Designing a minibinder against glutathione transferase GstA

A protein surface that mixes nonpolar side chains with charges and exposed backbone poses an awkward problem: a binder has to cover the greasy parts while compensating the polar groups for the water it displaces. Here that surface belongs to glutathione transferase GstA from Pseudomonadota, and the binder is a helical miniprotein of 79 residues. All structures and binding changes are computed predictions, not measurements.

Target sequence: MKLYYSPGACSQAPHIILNETNAEFELVKVDLATKITEHGEDFTKINPNGYVPALQMDNGEVLTEGVAIMQYLADLAPEKELAPKNATFARAKLQERLNYLTSELHKGFVPLFSDVSEQIKAGAKGNLAIKFSYLDSIIKQNSYLADSKFSIADAYLFVISNWTKMTGIDLSQWQNVSSLVSKVFNREAVQKTLNTEGLLA

Starting binder sequence: SEEVERLFELFKRVMNSYIVSKDVRKEIAEKYGVDASKPFTAEDVLKAAVKKRGKSAEDVLRELLADLREKFREIAYSR

Predicted complex (target, then binder):
Amino acid sequence: MKLYYSPGACSQAPHIILNETNAEFELVKVDLATKITEHGEDFTKINPNGYVPALQMDNGEVLTEGVAIMQYLADLAPEKELAPKNATFARAKLQERLNYLTSELHKGFVPLFSDVSEQIKAGAKGNLAIKFSYLDSIIKQNSYLADSKFSIADAYLFVISNWTKMTGIDLSQWQNVSSLVSKVFNREAVQKTLNTEGLLA
Amino acid sequence: SEEVERLFELFKRVMNSYIVSKDVRKEIAEKYGVDASKPFTAEDVLKAAVKKRGKSAEDVLRELLADLREKFREIAYSR
Repeated sequence: MKLYYSPGACSQAPHIILNETNAEFELVKVDLATKITEHGEDFTKINPNGYVPALQMDNGEVLTEGVAIMQYLADLAPEKELAPKNATFARAKLQERLNYLTSELHKGFVPLFSDVSEQIKAGAKGNLAIKFSYLDSIIKQNSYLADSKFSIADAYLFVISNWTKMTGIDLSQWQNVSSLVSKVFNREAVQKTLNTEGLLA
Repeated sequence: SEEVERLFELFKRVMNSYIVSKDVRKEIAEKYGVDASKPFTAEDVLKAAVKKRGKSAEDVLRELLADLREKFREIAYSR
């Protein structure tokens, strides 16, 4: 399997899951501005949308969308218990959290990385604070986002929450989110992922 | 000034975050004349950039932060 990724992008979440499952995989770095791989290839031939992550199987088939990739990878290693079994209410709750992370939290950062007014950026920070407060209340009750233990949802939350460091948002305002992000950071697979992406000094 | 201190603390936080790879750190440092083959700090980059640009610390910090934002522009659009 090959994972197409960019350091610090949402592709880091499937990268964490590959390491959590001890999968055999290769990494291919993509320059997101040029859409050229580290091997000089046109990444739009792999994913026409030009987004990372993209998971290419050994037979050449490509799966895109990080939350789909993570569920697929979790299901290849069910003994690691990174997601509840398919066709259960617990899996539906995981999917609810993953959808919220994608559509509300991840997308909520877009204005902060865009060339827009400071008033629009301030509004985006206010909207993100609402989303983080909601997630904080969930984590307060359950210690983890989607389950009573670490799951693929927590890996995705970790990656998105670290973007607060680039945007001047103080994550310590949300004690339970901050505590969870710290626990996820300390996982061996996460340390390995960050080191491989060149994000550890 | 209060604004310069705020901008520097943000720049320092970004440069030391899990989002900024060592390759990006080296590229930014080298752009402003820091020898990236040896350890350097966010303060080293700011000092070198002020010297090279001949501008106020505030203006230089805004340039440094813009350079970093451009490197990470596409992060939030991926999925």

Each design is made from the best sequence so far, the baseline, and compared with it. Substitutions always refer to the binder.

The first design combines Tyr18Leu in a loop, Asp23Leu in helix 2 and Ala76Phe in helix 4, and predicted binding deteriorates. All three add hydrophobicity, but neither this sequence nor the starting one docks convincingly, so there are no trustworthy contacts to explain the loss.

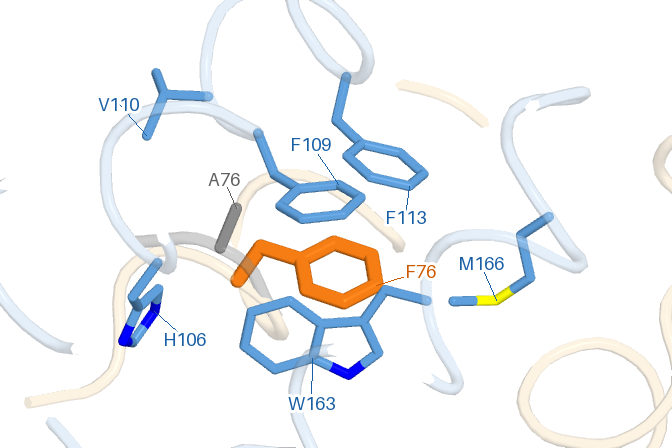
Ala76Phe with target His106, Phe109, Val110, Phe113, Trp163 and Met166, showing the old side chain in gray, the new one in orange and target residues in blue. Only one of the repeated predictions is pictured each time, with dashes for its possible hydrogen bonds; the discussion ignores those that don't recur across predictions.

The sequence containing Ser17Ala and Leu68Gln is predicted to bind more loosely. It removes a loop hydroxyl and puts an amide in place of a hydrocarbon side chain in helix 4. With the binder's placement uncertain, neither change can be singled out.

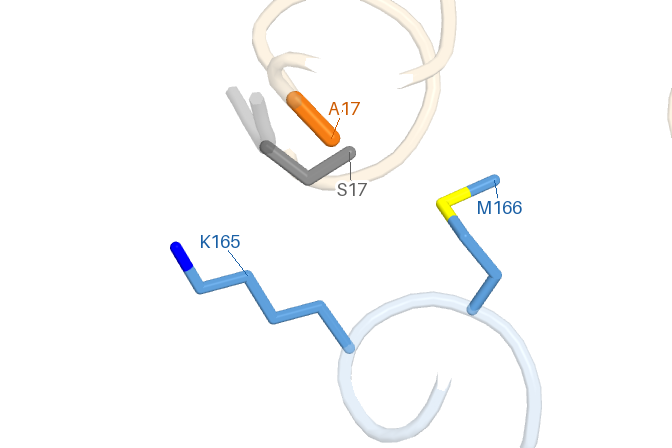
Ser17Ala with target Lys165 and Met166.

Carrying Arg69Pro, the binder is expected to bind worse than the baseline. There is no reliable interface to inspect, but proline lacks the backbone NH that a helix relies on and may distort helix 4.

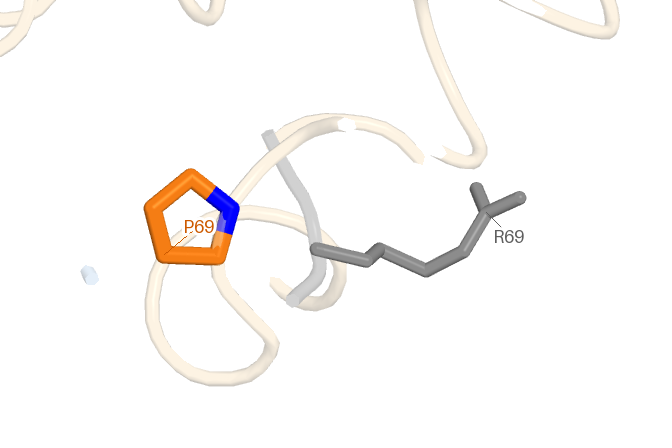
Arg69Pro, with the old binder laid onto the new pose and no target residue near enough to draw.

With the loop substitutions Ile19Leu and Arg79Glu, the binder is predicted to attach less firmly. One moves a side-chain branch and the other reverses the charge of the terminal side chain. The docking remains unresolved, and so does the cause.

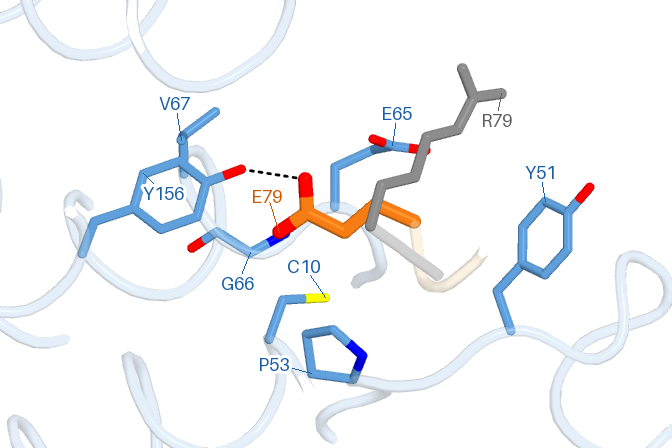
Arg79Glu with target Cys10, Tyr51, Pro53, Glu65 and Gly66.

The takeaway for Ser21Asn is that predicted binding holds about steady. One small, neutral, polar loop residue replaces another without settling how the binder sits, and the starting sequence remains the baseline.

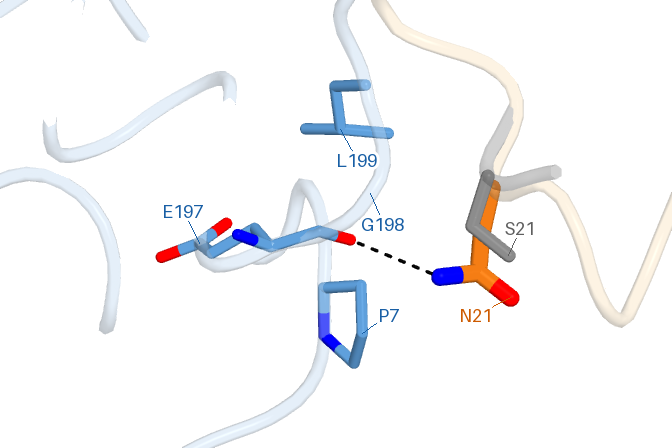
Ser21Asn with target Pro7, Glu197, Gly198 and Leu199.

The design containing Ser78Gln, in the C-terminal tail, is predicted to bind far more tightly. The binder now takes up a well-defined position. Its Gln78 lies against target Leu32, Tyr51 and Val52 and hydrogen-bonds to the backbone of that valine, while its own backbone bonds to target His106 and Lys107. Glutamine probably supplies the reach that serine lacks, with methylenes for packing and an amide at the tip to satisfy the target's main chain. This becomes the baseline.

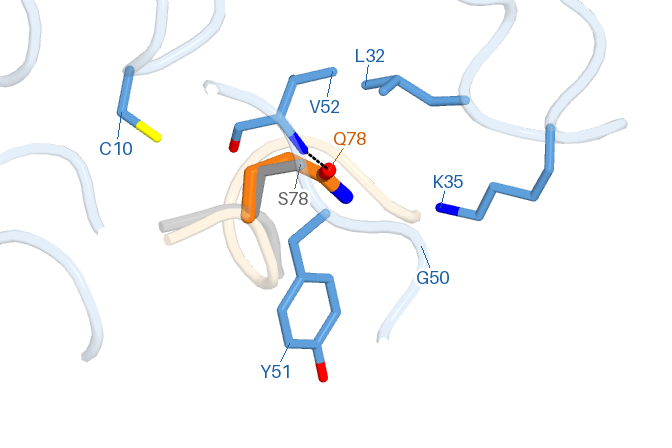
Ser78Gln with target Leu32, Lys35, Gly50, Tyr51 and Val52.

Carrying Ser21Lys, the binder is modelled as binding far worse than the baseline. Binder Ser21 rests against target Pro7, whereas with lysine the whole placement becomes uncertain again. A long, positive side chain seems unsuited to this spot. Asparagine makes little difference here, though that comparison involves a binder with no settled position to lose.

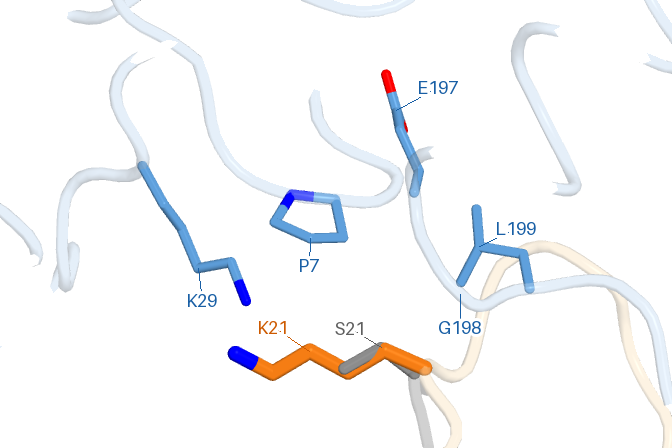
Ser21Lys with target Pro7, Lys29, Glu197, Gly198 and Leu199.

With Val14Ala in helix 1 and Ser17Gly in the following loop, the binder is expected to attach more firmly. Alanine touches target Met166 as valine does, and glycine, like serine, only grazes target Lys165. Binder Ser21 and Lys22 actually lose their contacts with target Pro7 and Gly198, so the contacts do not explain the gain. Smaller residues may let this segment settle more comfortably. Both substitutions are carried forward.

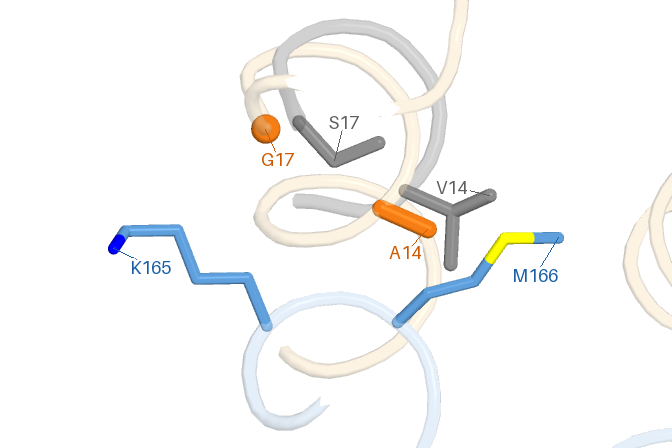
Val14Ala and Ser17Gly with target Lys165 and Met166.

For Ala14Trp together with Arg79Glu, predicted binding deteriorates sharply. Binder Arg79 packs against target Tyr51, forms a salt bridge with target Glu65, and makes backbone hydrogen bonds with target Val52 and Gly66. Glutamate keeps the Val52 bond and touches target Thr102, but gives up Tyr51 and Gly66 and sets a negative charge beside Glu65.

The tryptophan reaches target Phe113 as well as Met166, while binder Phe72 loses its own contact with Phe113, and binder Tyr18 and Ile19 come away from target Phe185 and Trp163. New contacts, including a salt bridge from binder Lys71 to target Asp31, evidently do not compensate. Charge repulsion and crowding are both plausible causes, and this design cannot separate them.

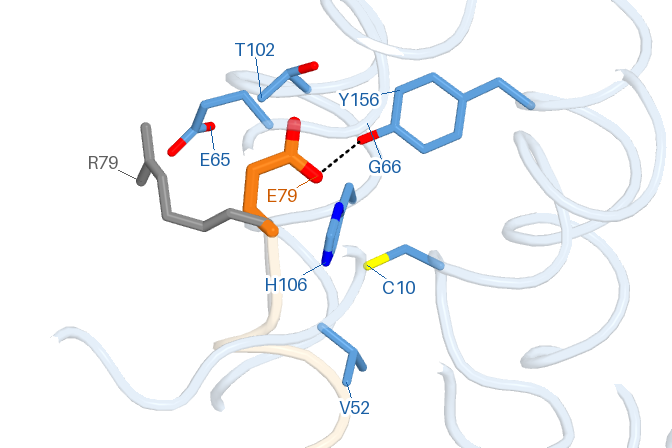
Arg79Glu with target Val52, Glu65, Gly66, Thr102 and His106.

The sequence containing Tyr18His is predicted to bind more tightly. Tyrosine in this loop lies against target Asn162, Lys165 and Phe185. Histidine keeps Phe185, trades the others for target Leu200, and hydrogen-bonds to the backbone of target Leu199. Nearby, the backbone of binder Gly17 bonds to target Lys165, binder Ser21 returns to target Pro7, and binder Arg25 bonds to the backbone of target Ala201. A smaller ring that can both pack and hydrogen-bond appears to suit the target's C-terminal loop, and His18 joins the baseline.

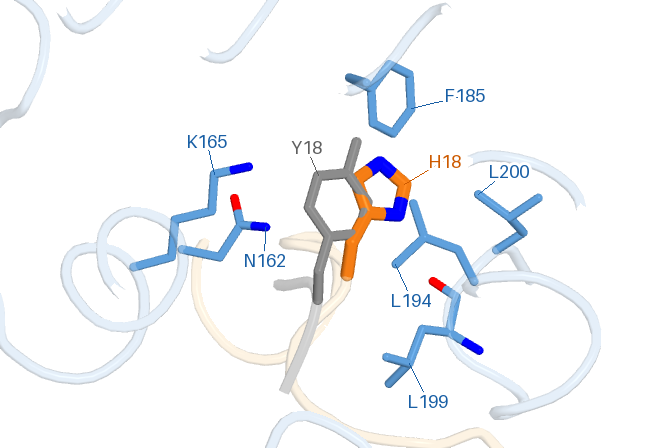
Tyr18His with target Asn162, Lys165, Phe185, Leu199 and Leu200.

Carrying Tyr77Leu in helix 4, the binder is expected to bind much like the baseline. Either side chain leans on target Val110, and the binder's backbone bond to target Lys107 survives, which suggests that the aromatic ring is dispensable here. The baseline keeps tyrosine.

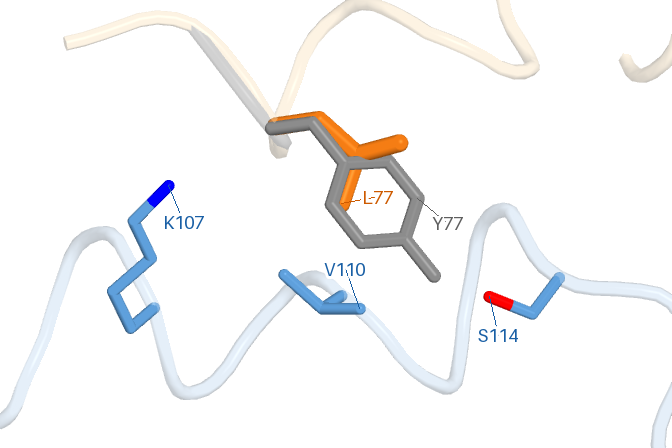
Tyr77Leu with target Lys107, Val110 and Ser114.

With Arg13Ser in helix 1, plus Phe72Met and Ala76Val in helix 4, the binder is predicted to attach more firmly. Where arginine only brushes target Lys165, serine hydrogen-bonds to its backbone and removes a positive charge from its neighborhood. Methionine keeps the contact with target Met166 but leaves target Phe113. Valine retains target Val110 and exchanges target Phe109 for Phe113 and Trp163, so its branched side chain may cover aromatic surface that alanine cannot reach.

Binder Leu10 also gains contact with target Met166. The backbone at binder position 76 still bonds to target His106, although the bonds from positions 76 and 77 to target Lys107 and from Gly17 to target Lys165 disappear, as does the contact of binder Ile75 with target Gly8. The gain belongs to the three substitutions together, and all are kept.

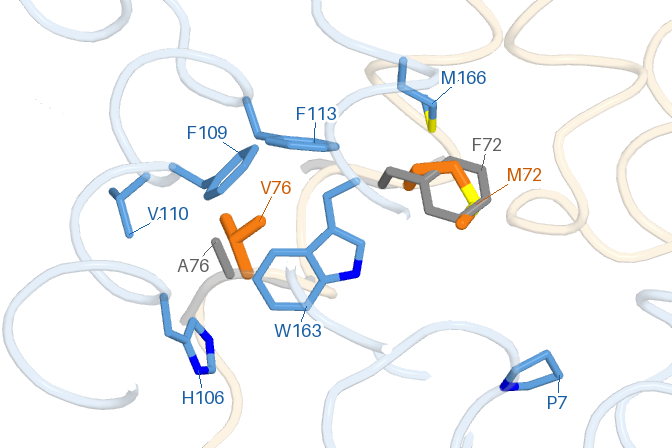
Ala76Val and Phe72Met with target His106, Phe109, Val110, Phe113, Trp163 and Met166.

The takeaway for Leu7Arg in helix 1 is that predicted binding deteriorates greatly. Neither residue makes lasting contact with the target, yet the interface shifts. Binder Ala14 loses its backbone bond to target Lys165, and binder Ile75 leaves target Phe113, while binder Leu68, Met72 and Arg73 pick up target Met166, Trp163 and Phe113, respectively. The leucine may support the binder's own helix packing, which a charged residue could upset.

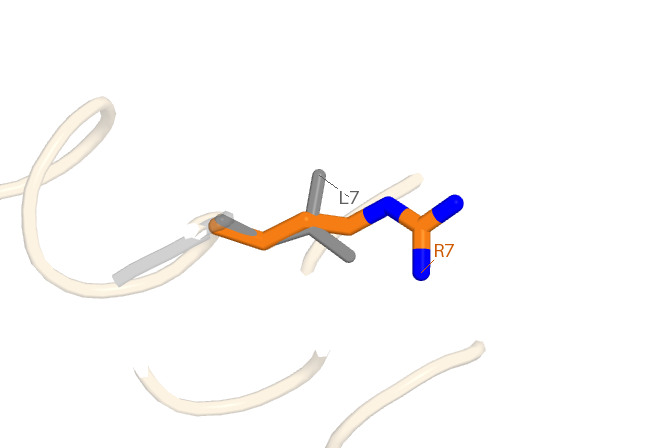
Leu7Arg, with no target residue near enough to draw.

The design containing Ser37Thr is predicted to bind with about the same tightness. This loop position has no persistent contact with the target, with or without the extra methyl group, and serine stays.

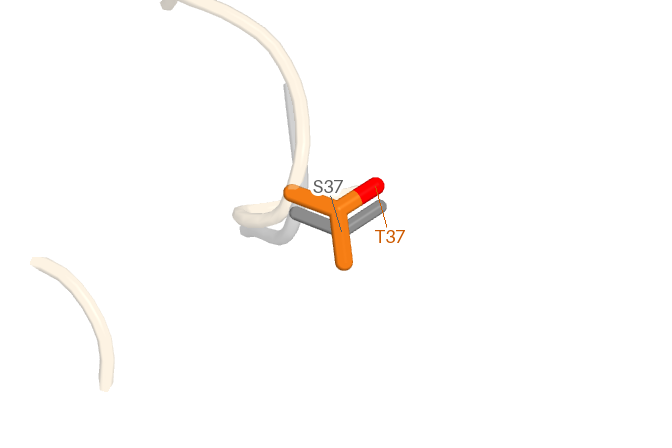
Ser37Thr, with no target residue near enough to draw.

Carrying Gly17Pro, the binder is modelled as binding far worse than the baseline. Glycine sits lightly against target Lys165, whereas proline skims target Gly198 through Ala201. Binder Asn16 now meets target Lys165, but binder His18 loses its hydrogen bond to target Leu199, and binder Leu10 leaves target Met166. Proline's ring probably forces a backbone shape that misplaces its neighbors, a restriction that neither glycine nor serine imposes.

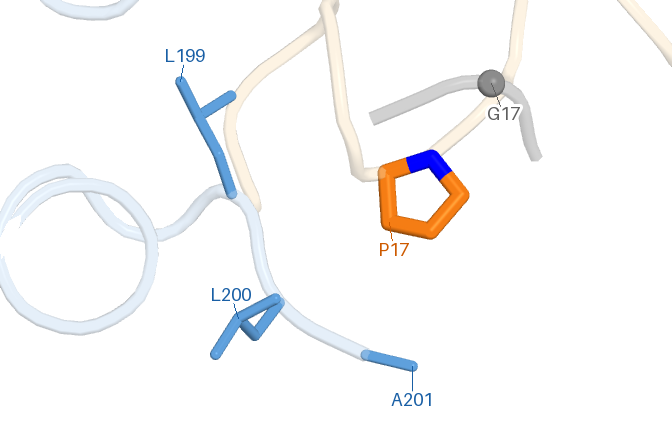
Gly17Pro with target Leu199, Leu200 and Ala201, the old binder laid onto the new pose.

The best design overall therefore carries Arg13Ser, Val14Ala, Ser17Gly, Tyr18His, Phe72Met, Ala76Val and Ser78Gln. It is predicted to bind far better than the starting sequence, through a confidently modelled interface.

Final binder sequence: SEEVERLFELFKSAMNGHIVSKDVRKEIAEKYGVDASKPFTAEDVLKAAVKKRGKSAEDVLRELLADLREKMREIVYQR

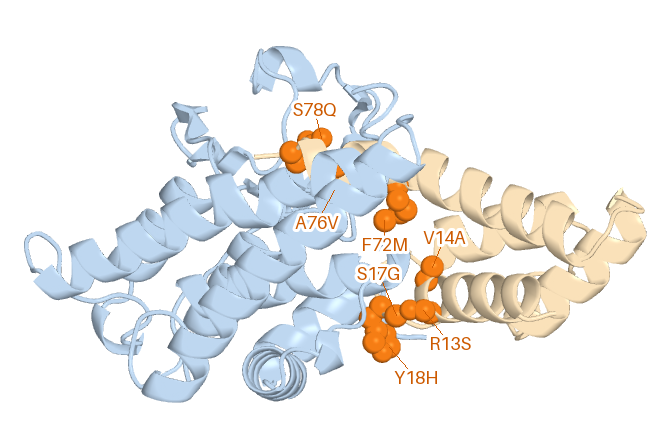
The whole final complex, with the target in pale blue, the binder in pale orange and the side chains that differ from the start as orange spheres.

The predictions favor a binder that hydrogen-bonds to the target's exposed backbone while packing against the side chains beside it. The clearest evidence comes from two single substitutions: glutamine at binder position 78, reaching target Val52, and histidine at 18, reaching target Leu199. In the tail, arginine at 79 complements target Glu65. The target's hydrophobic patch of Val110, Phe113, Trp163 and Met166 is covered by binder Leu10, Ala14, Ile19, Met72, Ile75 and Val76, with either tyrosine or leucine serving at 77. Small residues at binder positions 13, 14 and 17 are favored around target Lys165 and Met166, though that evidence, like that for 72 and 76, comes from combined substitutions.

The same predictions argue against proline at binder positions 17 and 69, lysine at 21, and the pairing of tryptophan at 14 with glutamate at 79. They also favor keeping leucine over arginine at 7, where a residue with no lasting hold on the target may still position the ones that grip it.